# Reading a minibinder's interface with a flavodoxin family protein

A tyrosine stands out from a β-strand of our target, a flavodoxin family protein from Bacteroidales. That strand, a neighboring helix and the loop between them form the site for a 63-residue minibinder. All the structures and binding outcomes here come from computation, and none has been measured.

Target sequence: MKITLLNGSPRNGNTSKALLCFKDSLDSMHSIVQYNLYENSIKACRNCNCCQKEENGCIHNDDSNKILQTLIESDVIVFGTPVYYWGVSAQMKLLIDKFYSVNSRLTVKKKIIVIATGANPLDNIQYDLIDKQFHAISDYLHWDMIKFIPVSAYEPDDITGQNDIISEIKETAISLK

Starting binder: VHYGEVSVDLPDVDEGTEVLLEAFNRKTGELIYKWAPVDANGRAAVSDLENPDDYDVRVVSIR

Here is the predicted structure of the unmutated complex.
């Protein structure tokens, strides 16, 4: 399968480690691409609607257009994001807003995996809010959201000792054929 | 368009050992990951890359 990972974290912390754990468990047959969104220049949507005639990307040509083309071609999208103020990171949100520019091309059956790393305990509403947001996006785009993995970790290496979460990440990667 | 490979030398790793290669495209910021075996010459490679000279490659995992 063609698997694309989106890293919404600005630093090499728990989100990056979770995504590495996922890649470590992938079969060698998969095509694996990752974008570290904070290493990319993504401008905010300006609501100009210039993209709506062709749906071939934003006319304000930034790094989002290459990423969006990769997502269109992907069978699986993995969203790895820190929880910032009950939501995804700013760069992740900037990219998600650009889905509008290619909406009809993204409305194709795909598998979606979401890994959300936050400092609060797992019963905090922040994980439920993010889970529901991605379910709504997936329903709208006809995507199959196969897994949501909340991670409670606030020190940069806290995920390393969480064997149950690590096992869930690994099993999810192994389940991809 | 030129297709080719980028490789790393792994002289201390046994032939057949799988390593996870990270190929970073300096022009696009794209990261390609490939599980590749170490060959008989002690090398592992990411093959079939468009414009291989644009990539920096390193090992990020071994199994």
């Amino acid at each position: 399968m063609k698997i694309t990972l989106l890293n919404g974290s600005p630093r090499n912390g728990n989100t990056s480690k979770a995504l590495l754990c996922f890649k470590d468990s992938l079969d060698s047959m998969h095509s694996i691409v990752q974008y570290n969104l904070y290493e990319n220049s993504i401008k905010a949507c300006r609501n100009c609607n210039c993209c709506q005639k062709e749906e071939n990307g934003c006319i304000h040509n930034d790094d989002s257009n290459k990423i969006l083309q990769t997502l269109i071609e992907s069978d699986v999208i993995v969203f790895g994001t820190p929880v910032y103020y009950w939501g995804v990171s700013a760069q992740m949100k900037l990219l998600i807003d650009k889905f509008y520019s290619v909406n009809s091309r993204l409305t194709v059956k795909k598998k979606i995996i979401v890994i959300a790393t936050g400092a609060n305990p797992l019963d905090n509403i922040q994980y439920d809010l993010i889970d529901k947001q991605f379910h709504a996006i997936s329903d709208y785009l006809h995507w199959d959201m196969i897994k949501f993995i909340p991670v409670s970790a606030y020190e940069p290496d806290d995920i390393t000792g969480q064997n149950d979460i690590i096992s869930e990440i690994k099993e999810t990667a192994i389940s991809l054929k | 368009v030129h297709y080719g490979e980028v490789s790393v030398d792994l002289p201390d790793v046994d032939e057949g050992t799988e390593v996870l290669l990270e190929a970073f495209n300096r022009k696009t910021g794209e990261l390609i990951y490939k599980w590749a075996p170490v060959d008989a010459n002690g090398r592992a490679a990411v093959s079939d890359l468009e414009n291989p000279d644009d990539y920096d490659v390193r090992v990020v995992s071994i199994r």

The binder's third strand pairs with the target strand carrying that tyrosine, Tyr35, while its fifth strand reaches target Asp24 and Leu26. Each mutant is made from the running best and compared with it, beginning with the starting binder.

## 1. L31S

Binder Leu31, in the third strand, rests against target Gln34, and their backbones share a hydrogen bond. How does predicted binding shift, if at all, with L31S?

Result: It shifts downward, so Leu31 stays. The mutant cannot be placed reliably on the target. Serine has the same backbone groups, which suggests that the strand pairing needs side-chain support.

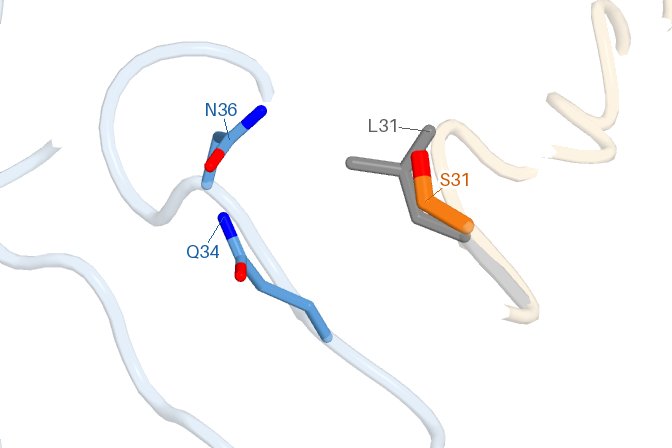
L31S is shown near target Gln34 and Asn36, with the old side chain gray, the new one orange and target residues blue. In every panel, a dashed line is a polar contact in that particular model; the description keeps to bonds found in a majority of the models.

## 2. E18S

Binder Glu18, in the second strand, only grazes target Ser28. True or false: E18S would boost predicted affinity?

Result: False; it stays about level, and the mutation is not kept. Ser18 makes no lasting contact. Elsewhere, binder Val60 settles against target Leu20, and binder Trp35 loses its hydrogen bond to the target Lys23 backbone. The glutamate appears to contribute little.

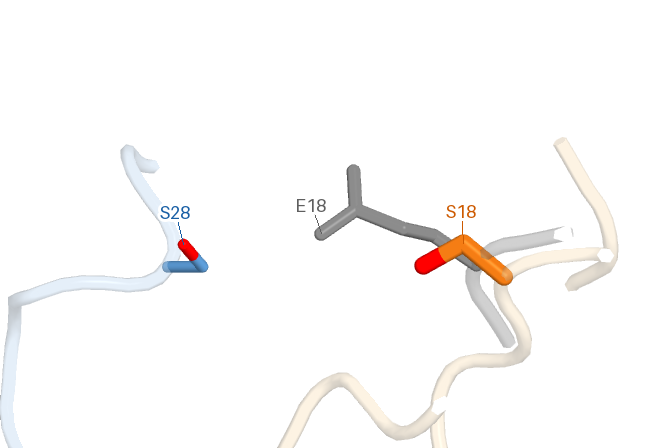
E18S is shown beside target Ser28.

## 3. L20I

Binder Leu20, also in the second strand, lightly brushes the target's own Leu20, Lys23 and Asp24. Which direction does computed affinity move with L20I?

Result: Sharply downward, with no dependable binding pose, so leucine stays. Such light contacts do not explain the loss. Isoleucine branches closer to the backbone and may disturb neighboring side chains that meet the target helix.

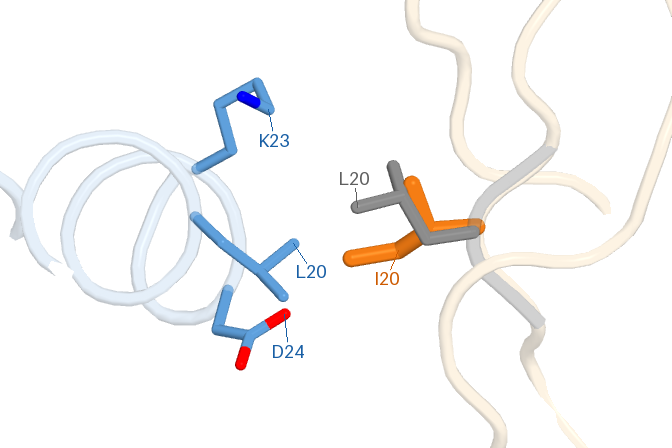
L20I is laid onto the earlier design's pose, near target Leu20, Lys23 and Asp24.

## 4. L31F/K34A

Binder Leu31 pairs with target Gln34, while binder Lys34, along the same strand, just reaches target Ser28. Could L31F/K34A cost the binder some of its predicted grip?

Result: Yes, the modelled grip loosens, and both mutations are dropped. Phe31 keeps the Gln34 interactions and adds contact with target Asn36, while Ala34 has no steady partner. The added contact does not account for a loss, and either mutation could be responsible.

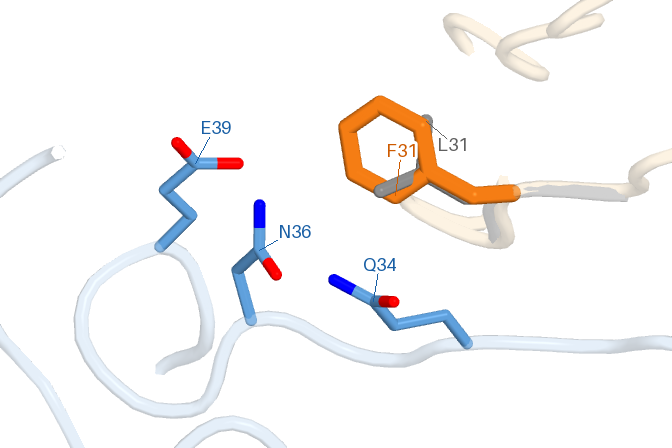
L31F is shown with target Gln34, Asn36 and Glu39.

## 5. L31Y/V57A

Again binder Leu31 changes opposite target Gln34, now with Val57, a fifth-strand residue lacking stable target contact. With L31Y/V57A, is predicted binding increased, decreased or unchanged?

Result: Essentially unchanged, so the running best stands. Tyr31 preserves the Gln34 interactions, lies against target Asn36 and Glu39, and hydrogen-bonds to Glu39. Those additions may be worth little here, or shrinking Val57 may offset them.

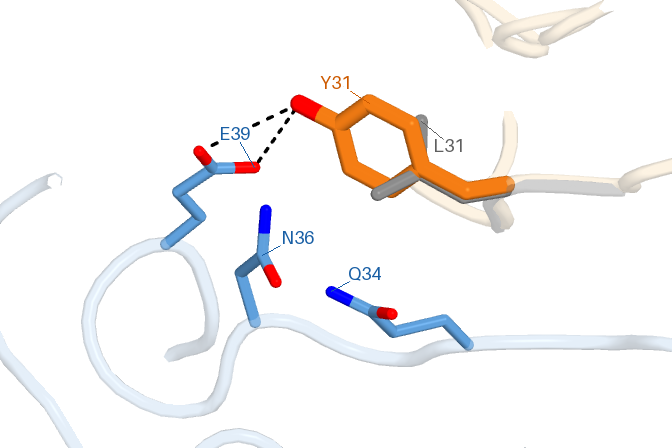
L31Y is shown with target Gln34, Asn36 and Glu39.

## 6. V60I

Binder Val60, in the fifth strand, makes glancing contact with target Leu20. Can you tell how modelled binding shifts with V60I?

Result: It hardly shifts, and valine stays. Ile60 still only skims Leu20, so the extra carbon seems to find little to do. Binder Glu30 also loses its packing against target Val33 and Tyr35, without evident net cost.

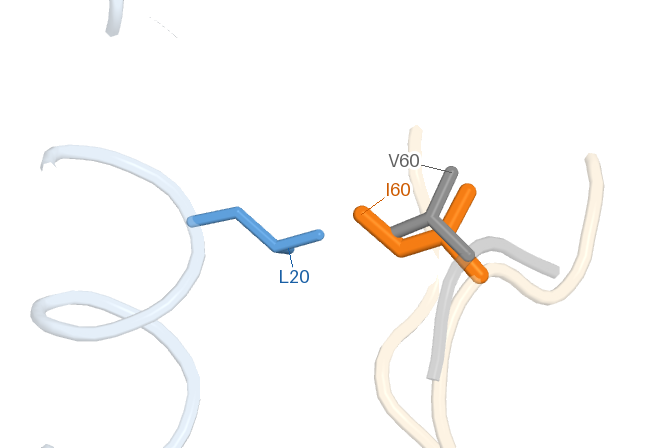
V60I is shown beside target Leu20.

## 7. E30M/R63Y

Binder Glu30, in the third strand, lies against target Val33 and Tyr35 and hydrogen-bonds to the latter. The binder's last residue, Arg63, hydrogen-bonds to the backbone of target Asp24 and Leu26. True or false: E30M/R63Y would raise predicted affinity?

Result: False; it stays roughly level, and neither mutation is retained. Met30 keeps the packing without the hydrogen bond. Tyr63 rests on Asp24 and bonds to its backbone, but loses Leu26. Binder Val60 gains packing with target Leu20, while binder Trp35 loses its bond to target Lys23. Gains and losses may be cancelling.

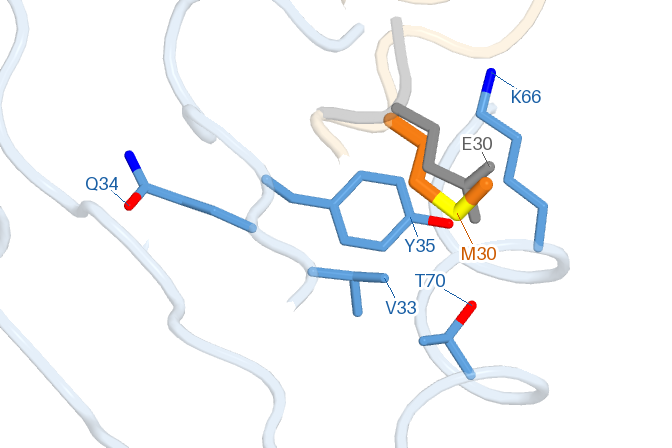
E30M is shown with target Val33, Gln34, Tyr35, Lys66 and Thr70.

## 8. E18P/L20R

In the binder's second strand, Glu18 grazes target Ser28, and Leu20 brushes target Leu20, Lys23 and Asp24. Which way does predicted affinity move with E18P/L20R?

Result: Far downward, and the pair is discarded. No trustworthy pose emerges. Proline can disrupt a strand because it lacks a backbone NH, and arginine puts charge where a nonpolar side chain was. Either could do the damage.

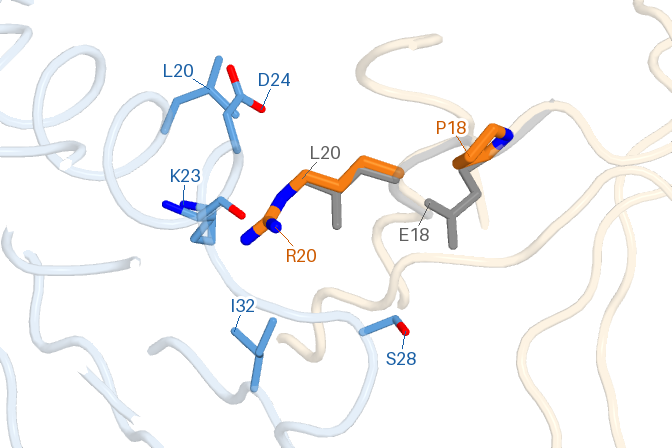
E18P/L20R is laid onto the earlier design's pose, near target Leu20, Lys23, Asp24, Ser28 and Ile32.

## 9. W35Y

Binder Trp35, in the third strand, covers target Asp24 and Ser28 and hydrogen-bonds to the backbone of target Lys23. Could W35Y cost some of the modelled grip?

Result: Yes, the predicted grip loosens, so tryptophan stays. The mutant's placement is uncertain. Tyrosine is also aromatic and can donate a hydrogen bond, but its smaller ring and differently placed donor probably fit this helix end less well.

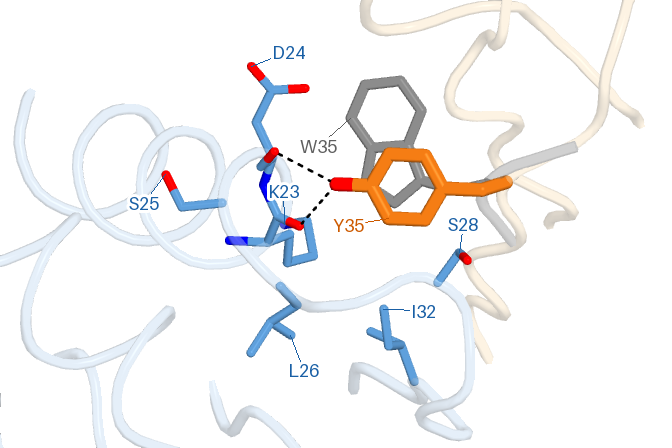
W35Y is shown among target residues including Lys23, Asp24 and Ser28.

## 10. R63F

Binder Arg63 closes the fifth strand and bonds to the target backbone at Asp24 and Leu26. Would you classify predicted binding with R63F as increased, decreased or unchanged?

Result: Greatly decreased, with no convincing pose, and arginine stays. Phenylalanine's side chain cannot donate a hydrogen bond to backbone carbonyls. The tyrosine in mutant 7 can, which may explain why it is tolerated, although E30M clouds that comparison.

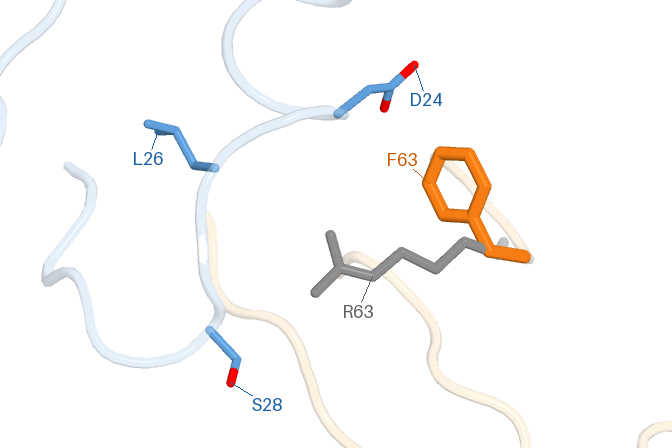
R63F is laid onto the earlier design's pose, near target Asp24, Leu26 and Ser28.

## 11. E30V

Binder Glu30 touches target Val33 and Tyr35, with a hydrogen bond to the tyrosine. How does predicted binding shift, if at all, with E30V?

Result: It shifts upward, and this mutant becomes the running best. Val30 sits against Tyr35, giving up the hydrogen bond and the Val33 contact. How can fewer interactions help? Valine favors strands and avoids the cost of partly burying a charge, and either effect could outweigh the lost bond.

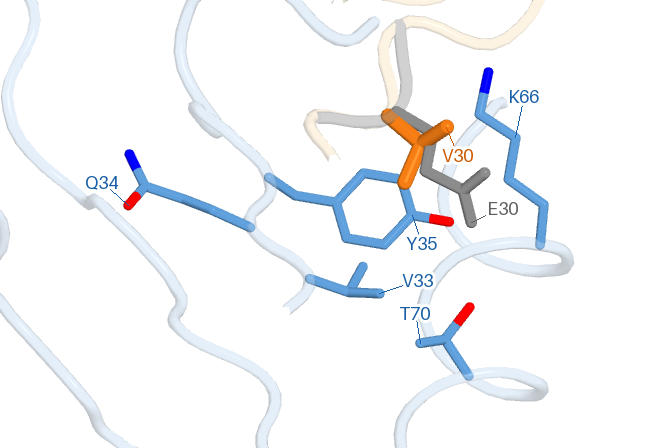
E30V is shown with target Val33, Gln34, Tyr35, Lys66 and Thr70.

## 12. L31Y/A36V

Next to the new valine, binder Leu31 pairs with target Gln34, while Ala36, farther along the binder strand, has no regular target contact. True or false: L31Y/A36V would boost computed affinity?

Result: True, predicted affinity goes up, and both mutations join the running best. Tyr31 keeps the Gln34 interactions, reaches target Asn36 and Glu39, and hydrogen-bonds to Glu39. Val36 finds no steady partner, but binder Val30 gains contact with target Val33.

Tyr31 makes the same contacts in mutant 5 without a net gain. The difference could lie in Val36, Val30 or the retained Val57, so tyrosine alone cannot take the credit.

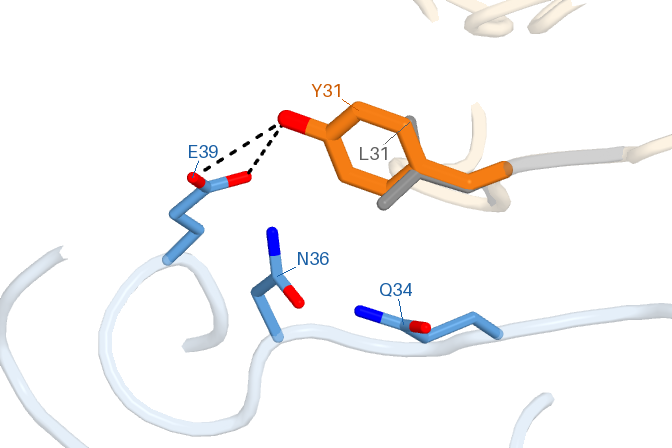
L31Y is shown beside target Gln34, Asn36 and Glu39.

## 13. I32V

Binder Ile32, in the third strand, has only faint contact with target Ile32 and Val33. Which direction does predicted affinity move with I32V?

Result: Nowhere much, and isoleucine stays. Val32 brushes the same residues, suggesting that the missing carbon matters little.

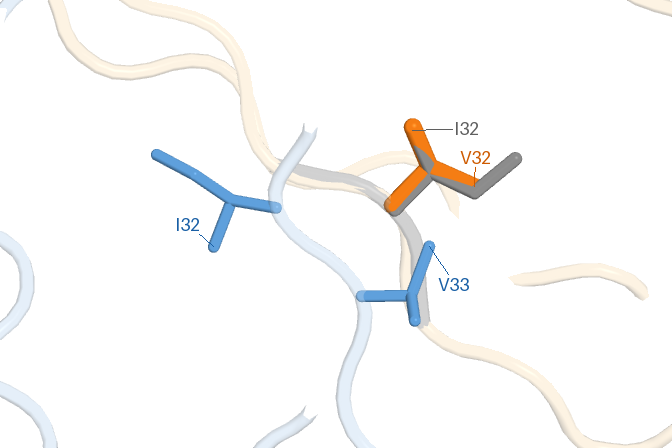
I32V is shown with target Ile32 and Val33.

## 14. V30I

Binder Val30 now nestles against target Val33 and Tyr35. Could V30I cost the binder some of its expected grip?

Result: No, the modelled grip stays much as before, and the running best keeps valine. Ile30 meets the same partners, so this patch seems to accept either branched, nonpolar side chain.

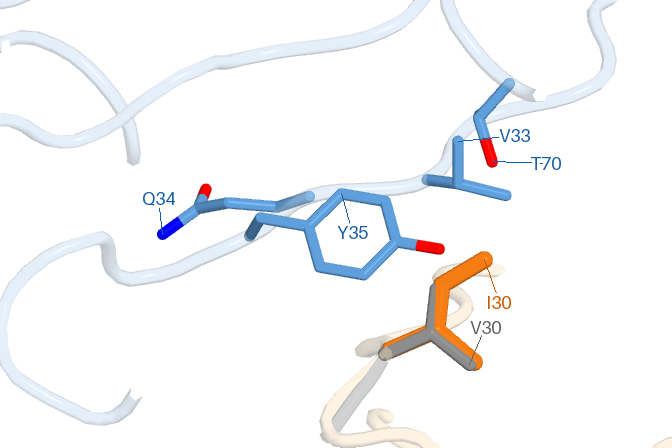
V30I is shown with target Val33, Gln34, Tyr35 and Thr70.

## 15. R63I

Binder Arg63 still hydrogen-bonds to the backbone of target Asp24 and Leu26. With R63I, is computed binding increased, decreased or unchanged?

Result: Decreased by a wide margin, so arginine remains. Ile63 holds no stable target contact, and binder Trp35 loses its bond to the target Lys23 backbone. Together with R63F, this suggests that the position needs a hydrogen-bond donor with reach.

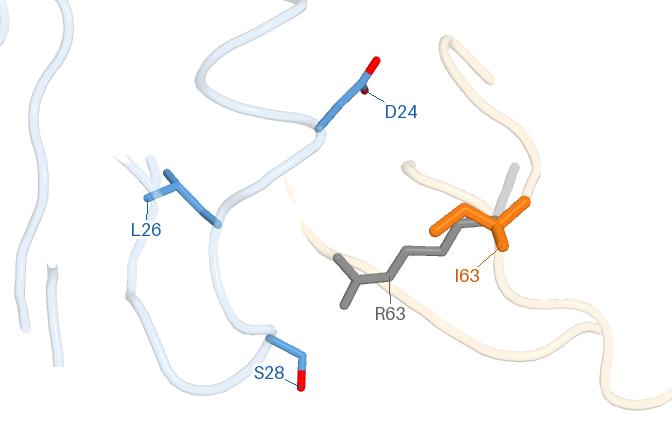
R63I is shown with target Asp24, Leu26 and Ser28.

## 16. G29K

Binder Gly29, at the start of the third strand, lightly touches target Gln34, Tyr35 and Lys66. How does predicted binding shift, if at all, with G29K?

Result: It shifts upward, and G29K is carried forward. Lys29 grazes target Gln34, Tyr35, Glu39 and Asn40. Attraction to the negative Glu39 is plausible, but no salt bridge appears, and these light contacts leave the cause open.

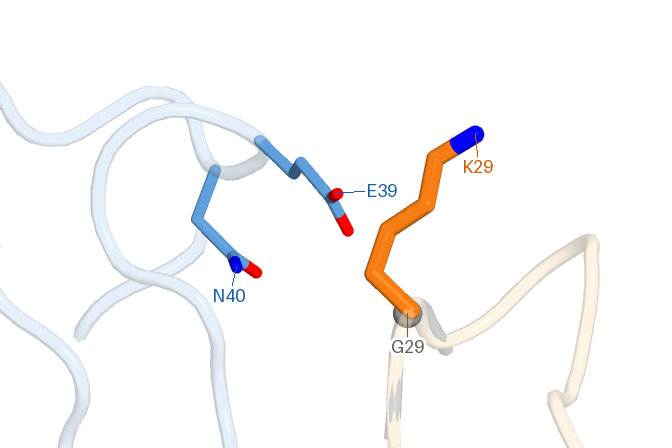
G29K is shown near target Glu39 and Asn40.

## What the target wants from a binder

The best design overall carries G29K/E30V/L31Y/A36V. It is predicted to bind far better than the starting binder, and its interface is modelled with confidence.

Final binder: VHYGEVSVDLPDVDEGTEVLLEAFNRKTKVYIYKWVPVDANGRAAVSDLENPDDYDVRVVSIR

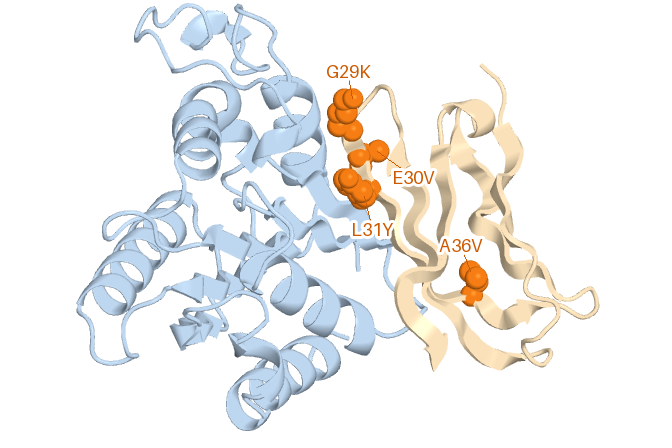
The final complex is shown with the target pale blue, the binder pale orange and the side chains that differ from the start as orange spheres.

Along the target strand, the predictions favor backbone pairing from binder Tyr31 and Tyr33 to target Gln34 and Ile32, supported by side-chain packing. Binder position 30 does well with valine or isoleucine against target Tyr35. Tyrosine at 31 reaches target Glu39 and is favored in the company of Val30 and Val36, whereas serine fares worse, as does phenylalanine combined with K34A. Lysine is preferred to glycine at 29, and beside it binder Thr28 contacts target Lys66.

Around the target helix and loop, the predictions favor keeping what the binder starts with: Leu20 against target Lys23, Trp35 bonded to the Lys23 backbone, Ser61 bonded to target Asp24, and a long hydrogen-bond donor at 63, where arginine reaches the target Leu26 backbone. They argue against purely nonpolar side chains at 63, against E18P/L20R, and even against the seemingly mild L20I and W35Y.